# Editing a minibinder against a PorV/PorQ family protein

The target is a bacterial PorV/PorQ family protein.

Target sequence: MTDNKMKIFKICFLAAAVNFLLFHSSPLSAETGRSGASFLKIAPTAGSEAMGGAYTAAASGIGALYYNPAGMVYGRQAQAGFTHTAWIQGMTYDFAGSIVPVLWGNLGISVISMRSGEIDGRDSDGKETADFESSDTAFTVSAARELNGKNMLGVNVKFIRQMIADESAEGFAVDMGAMRELTDKVSVGLSVRNLGPDMKFIEEKYPLPLTFTLGGMFKFAGVFGLTADMAYEPVDEKKTFRMGMQLAPARFMVLRAGYMMKAVSAIYGNAESDSFDEDEGLGGGVGFNFGSYALDYSIKPYADLGTSQRVSFRIKF

Starting binder sequence: MSREEYLRLRAMYRYHLGKIKMLYRAYKRFVKKLKDKKDPEDRKKYRYYKRKYRWFRRQLRIALSLM

Folding the sequences together gives this model.
Amino acid sequence: MTDNKMKIFKICFLAAAVNFLLFHSSPLSAETGRSGASFLKIAPTAGSEAMGGAYTAAASGIGALYYNPAGMVYGRQAQAGFTHTAWIQGMTYDFAGSIVPVLWGNLGISVISMRSGEIDGRDSDGKETADFESSDTAFTVSAARELNGKNMLGVNVKFIRQMIADESAEGFAVDMGAMRELTDKVSVGLSVRNLGPDMKFIEEKYPLPLTFTLGGMFKFAGVFGLTADMAYEPVDEKKTFRMGMQLAPARFMVLRAGYMMKAVSAIYGNAESDSFDEDEGLGGGVGFNFGSYALDYSIKPYADLGTSQRVSFRIKF
Amino acid sequence: MSREEYLRLRAMYRYHLGKIKMLYRAYKRFVKKLKDKKDPEDRKKYRYYKRKYRWFRRQLRIALSLM
């Protein structure tokens, strides 16, 4: 098979796979049900969250497992990482992942877990009625490969479980990612996240938060980086713009800042939505590198909902 | 209630709104399916699902009032 026929076959296969998955995740069944499983949209690592989540073209190391699996190719050593997030109002969000280089590329696994703890149920007068608990978990297997030194591809397969009270929903999804180094200073990234069939609680179906993201990164002066991401969620017809910057004033230290600006959904405008979304806002953080170890910290205000703080730890082997 | 309690409840219900709506609709559908069934097993299920339906309906009303 010639190189041109192989390229055409790969494009046709990818297009057919995307078309099949998009067809099966039709939004027509979701008149009130916008996307569910909103925990899949929460940034899992401190470093990436400190960049406002504008990480699709900057993805590397453990954070690539979520944002863009193509970024796993920058991992030359096996590594593992863990993030604990004190999220809004006593909810916690934990992430753990590992990446291992192999002969043909990189393999990864990761787990995310959102736990809300016990929630006091209330009646129409605000009185407590019954308590319930909620937890959401996703387990991911990842693979990535460098094609030709400047182009990288990656794939995630995710297994998802959501629980509230004594009911559960299970599902799976695929992520796909690509990155290209246009120059020594400029990179672009593309991702499709959460492509999969609807999940359901009992008999009520809801679509996953399918997200298309285009990102860019610009580096200059050896110590400064700028990032920007543009994301589109077709189920909710929602557009999001994110930007970030980082500065390394020393080899052991990185300062980060980021901002997320959410465009209005064509369906809802600024009206109430069934899915949880981050508010617009500024965030930031600091990172430290100690040989094979790294620590990253991030903070992001959620207006009157509180403040989210993340701590990430990573070790290379 | 105090402002702090209000904001806490609003955040908790805002995050869970989608799940509450889905389970409200699911139990509503089960109650409708079982309403006219006569089998003793179906009558037991009907009472269980009707109790759950009423509870999630109440949670949904609370969630919407906090938005």

All structures and binding effects described here are computed predictions, not measurements.

## Step 1: F56W

F56W, in the binder's second helix, is predicted to improve binding over the starting design. The phenylalanine makes no consistent contact with the target, whereas tryptophan rests against target I164 and A165. Its larger ring probably reaches a nonpolar patch that the smaller one misses, outweighing the hydrogen bonds lost at binder Y15 and H16. This variant becomes the incumbent, the design on which the next edit is made.

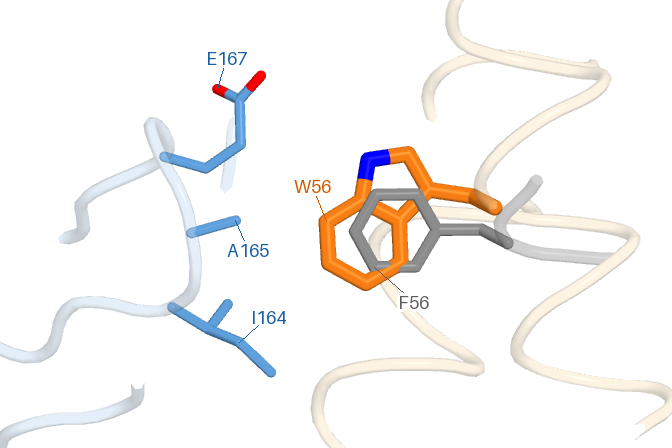
F56W beside target I164, A165 and E167, with the old side chain in gray, the new one in orange and target residues in blue. Dashes in these pictures mark polar contacts in a single prediction; the text counts only contacts that most of the models share.

## Step 2: R25M

R25M, in the first helix, leaves predicted binding about the same. Arginine lies against target E204 and forms a salt bridge with it; methionine keeps the packing without the charge. That salt bridge apparently adds little, as is common for charge pairs exposed to water. The incumbent stays.

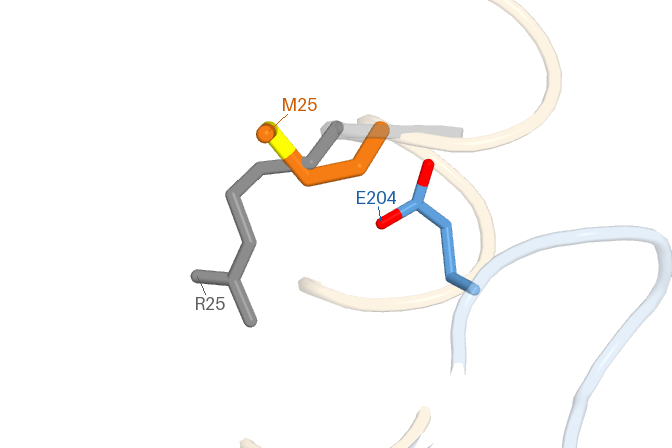
R25M next to target E204.

## Step 3: R25K

With R25K, predicted binding again holds level. Lysine retains the positive charge, yet it too touches target E204 without forming a salt bridge. Together, the two edits suggest that a long, flexible side chain suffices here, charged or not. The binder keeps R25.

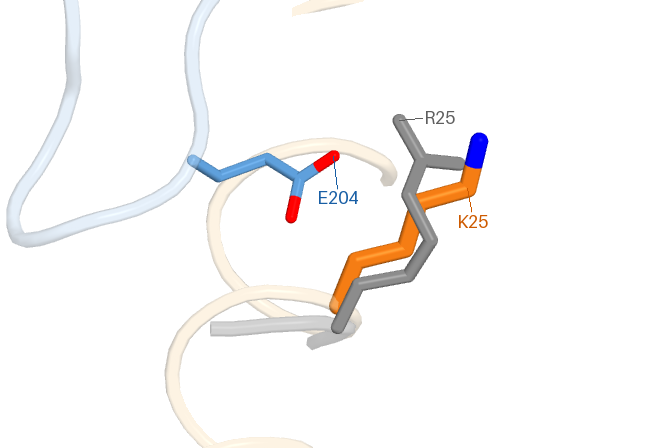
R25K next to target E204.

## Step 4: Y13K

Y13K is predicted to impair binding. This first-helix tyrosine lies against target I119 and F132 and hydrogen-bonds to the backbone of target D120. Lysine finds no lasting partner, so the likely cost is the loss of a broad ring that covers nonpolar surface while positioning a hydroxyl. The incumbent retains Y13.

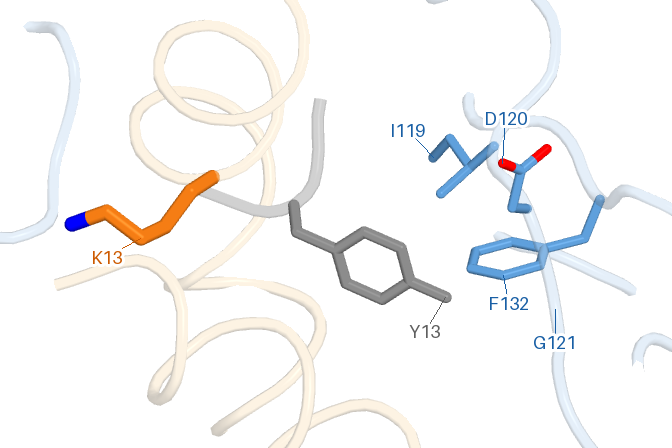
Y13K with target I119, D120, G121 and F132.

## Step 5: M12K

Next door, M12K is predicted to improve binding. Like methionine, lysine packs against target M91 and I119, and it adds hydrogen bonds to the backbone of target S116 and E118. Its carbon chain seems to stand in for methionine while its amino group satisfies backbone carbonyls. K12 joins the incumbent.

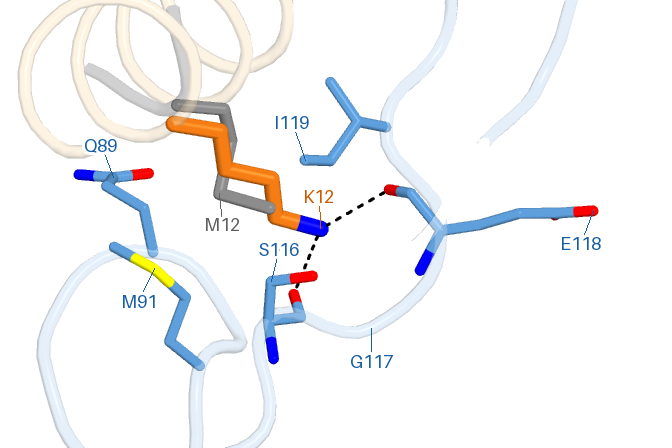
M12K among target M91, S116, E118 and I119.

## Step 6: Y27R

Y27R is predicted to impair binding severely. The tyrosine, late in the first helix, packs against target E167 and I202 and hydrogen-bonds to E167. Arginine might look like a natural partner for glutamate, but the variant cannot be placed reliably on the target, so its contacts are unknown. Loss of the ring's fit is a plausible cause. The edit is dropped.

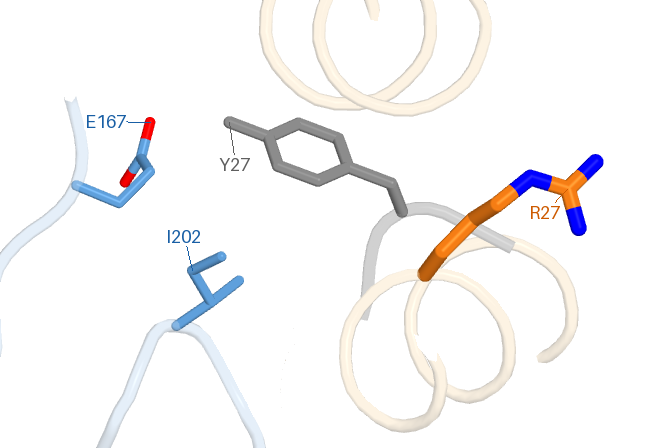
Y27R near target E167 and I202.

## Step 7: R10K + M22I

Together, R10K + M22I are predicted to improve binding. Both lie in the first helix. The incumbent's R10 has no stable target contact, while K10 forms a salt bridge with target D304 and touches L305. Binder I22 preserves methionine's contacts with target E204 and Y206 and adds F201, perhaps because its branched shape fits well beside those rings. Neither edit is tested alone, so the gain belongs to the pair, and both are carried forward.

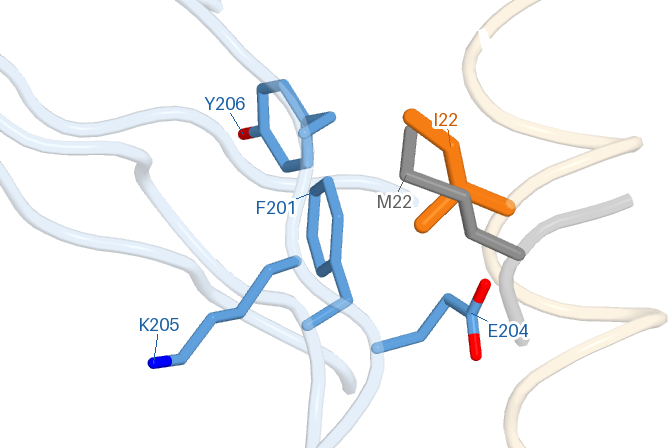
M22I with target F201, E204 and Y206.

## Step 8: K12P + I22F

The pair K12P + I22F sharply impairs predicted binding. Proline still touches target I119 but gives up lysine's packing against target M91 and its hydrogen bonds to the target backbone. It also tends to disrupt helices. Binder F22 trades contact with target F201 for G36, which may signal a poor fit for the bigger ring. Either edit could be responsible, and the incumbent takes neither.

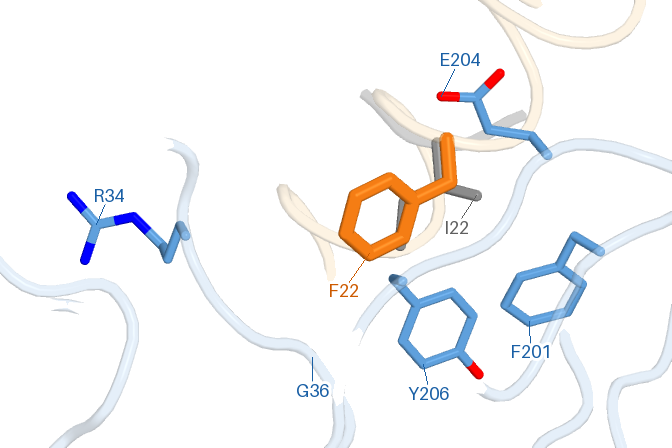
I22F among target G36, F201, E204 and Y206.

## Step 9: R25Y + Y27K

R25Y + Y27K is predicted to impair binding by a wide margin. Binder Y25 stays against target E204 and reaches E31 and T32, but cannot form a salt bridge. Binder K27 gains one with target E167 and still touches I202. Since position 25 tolerates other edits and Y27R alone fares badly, removal of the Y27 ring is the likelier cause, though this step cannot separate the two. The incumbent stands.

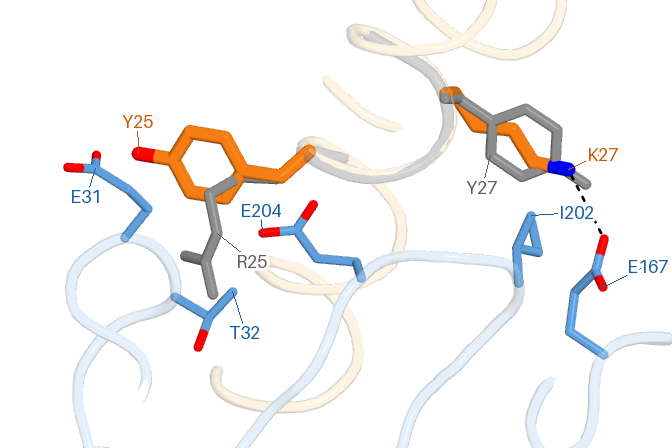
R25Y + Y27K with target E31, T32, E167, I202 and E204.

## Step 10: L7E + K19R

Little change in binding is predicted for L7E + K19R, both in the first helix. Binder L7 rests on target D304, whereas E7 only grazes target Q89. Binder R19 reproduces much of lysine's role on the target: the salt bridge to D136, the hydrogen bond to the M163 backbone, and packing against I164 and F201. That overlap may explain the even result, despite lost contacts with target S134 and Q162. Neither edit is kept.

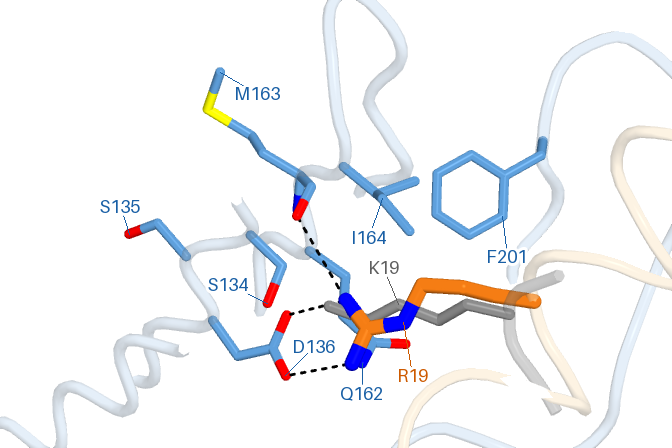
K19R with target S134, D136, M163, I164 and F201.

## Step 11: A11F

A11F makes no appreciable difference to predicted binding. This first-helix alanine touches target I88 and Q89, and phenylalanine extends the reach to target W87, M91, F276 and L305. Meanwhile, binder L7, K10 and K12 each lose some packing. The ring may simply take over surface that its neighbors already cover, so a better-connected residue need not make a better interface. A11 remains.

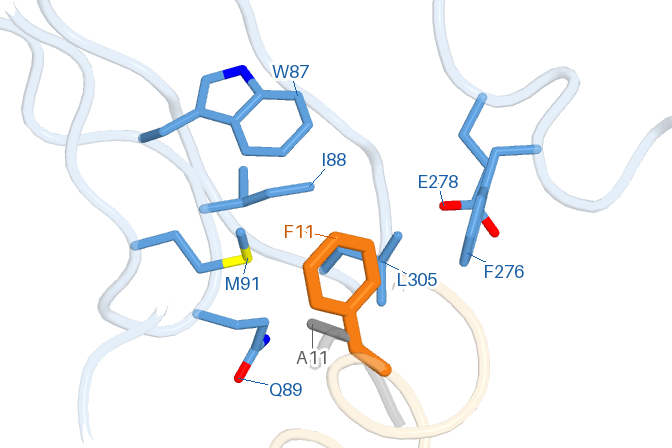
A11F among target W87, I88, Q89, M91, F276 and L305.

## Step 12: K19A + M67N

Predicted binding is essentially unchanged by K19A + M67N. Binder position 67, in the terminal loop, makes no regular target contact in either form. Binder A19 still touches target I164 and F201 but loses lysine's hydrogen bonds and its salt bridge to target D136. The contacts do not readily explain this tolerance, although a new salt bridge between binder K52 and target E167 may compensate. The incumbent is retained.

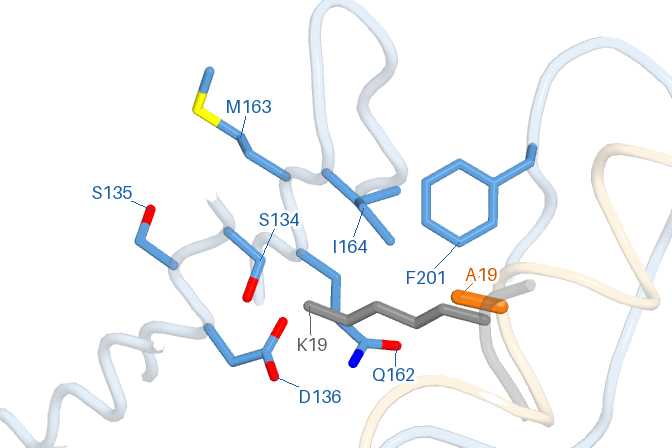
K19A with target S134, D136, M163, I164 and F201.

## Step 13: L23V

Shortening a first-helix side chain with L23V is predicted to impair binding. Leucine spans target E167, F201 and I202, while valine no longer reaches I202. The missing nonpolar contact is the simplest explanation, and valine's weaker preference for helices may add to it. The binder keeps L23.

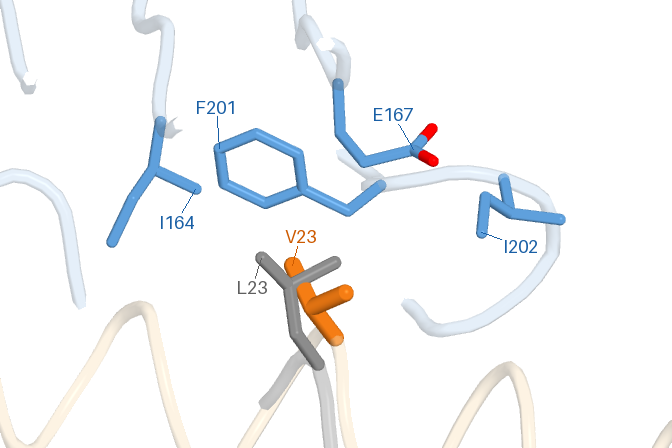
L23V beside target E167, F201 and I202.

## Step 14: L7S + Y15V

The combination L7S + Y15V impairs predicted binding. Binder S7 loses leucine's contact with target D304 and merely brushes Q89. Further along the first helix, V15 keeps target M91 and F276 and picks up W87, but loses tyrosine's contact with target M114. Removing L7 is tolerated in step 10, which points tentatively to the smaller side chain at position 15, though neither edit is isolated. Both are discarded.

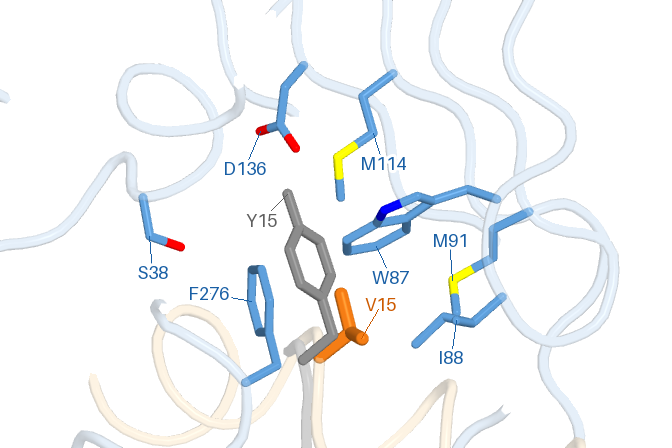
Y15V among target W87, M91, M114 and F276.

## Step 15: H16N

H16N, midway along the first helix, is predicted to improve binding. Asparagine preserves histidine's hydrogen bond to target S134 and its packing against I164, while letting go of target S116 and I119. The second helix also changes partners, with binder R58 now touching target T129 and binder Q59 touching target F132. A smaller polar residue may let the binder settle more comfortably, but the contacts alone do not establish why. N16 enters the incumbent.

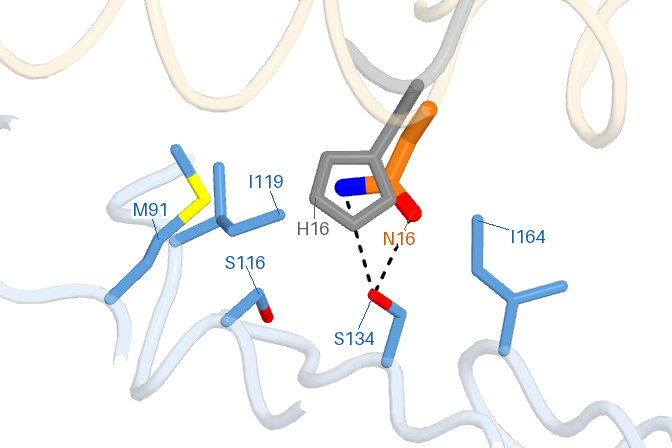
H16N with target S116, I119, S134 and I164.

## Step 16: R14K

R14K is predicted to be roughly neutral for binding. From the first helix, both side chains form a salt bridge with target D279 and lie against F276, while only arginine also touches target D274. The shared charge and long carbon chain appear sufficient. The incumbent keeps R14.

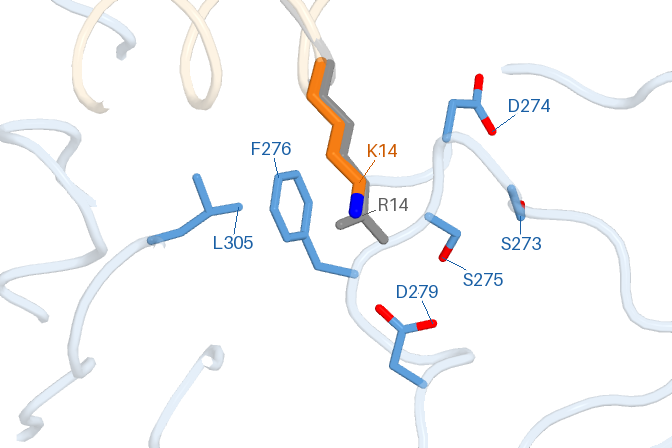
R14K near target D274, F276 and D279.

## The final design and what the target favors

The best design overall carries R10K + M12K + H16N + M22I + F56W. It is predicted to bind far better than the start, and its interface is modelled with confidence.

Final binder sequence: MSREEYLRLKAKYRYNLGKIKILYRAYKRFVKKLKDKKDPEDRKKYRYYKRKYRWWRRQLRIALSLM

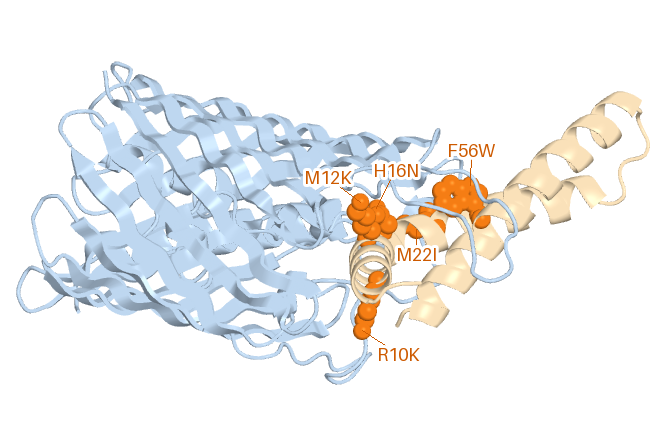
The final complex, with the target in pale blue, the binder in pale orange and side chains that differ from the start as orange spheres.

The predictions favor an interface carried mainly by the binder's first helix. They prefer tyrosine at position 13 against target I119 and F132, at 27 against target E167 and I202, and probably at 15 against target M91, M114 and F276. Leucine at 23 supplies the reach to target I202, and tryptophan at 56 lets the second helix cover target I164 and A165.

Polar side chains seem to work best when they also fit: lysine at 12 combines packing with hydrogen bonds to the target backbone, and a compact asparagine at 16 pairs with target S134. Binder K10 and I22 are favored as a pair. Binder positions 11, 14, 19 and 25 accept some substitutions without predicted gain.

The predictions argue against replacing binder Y13 or Y27 with a flexible positive residue, even where a glutamate is nearby, and against shortening L23. With less certainty, because the edits come in pairs, they also disfavor proline at 12, valine at 15 and phenylalanine at 22. On this target, they generally reward well-fitted packing more than an extra salt bridge.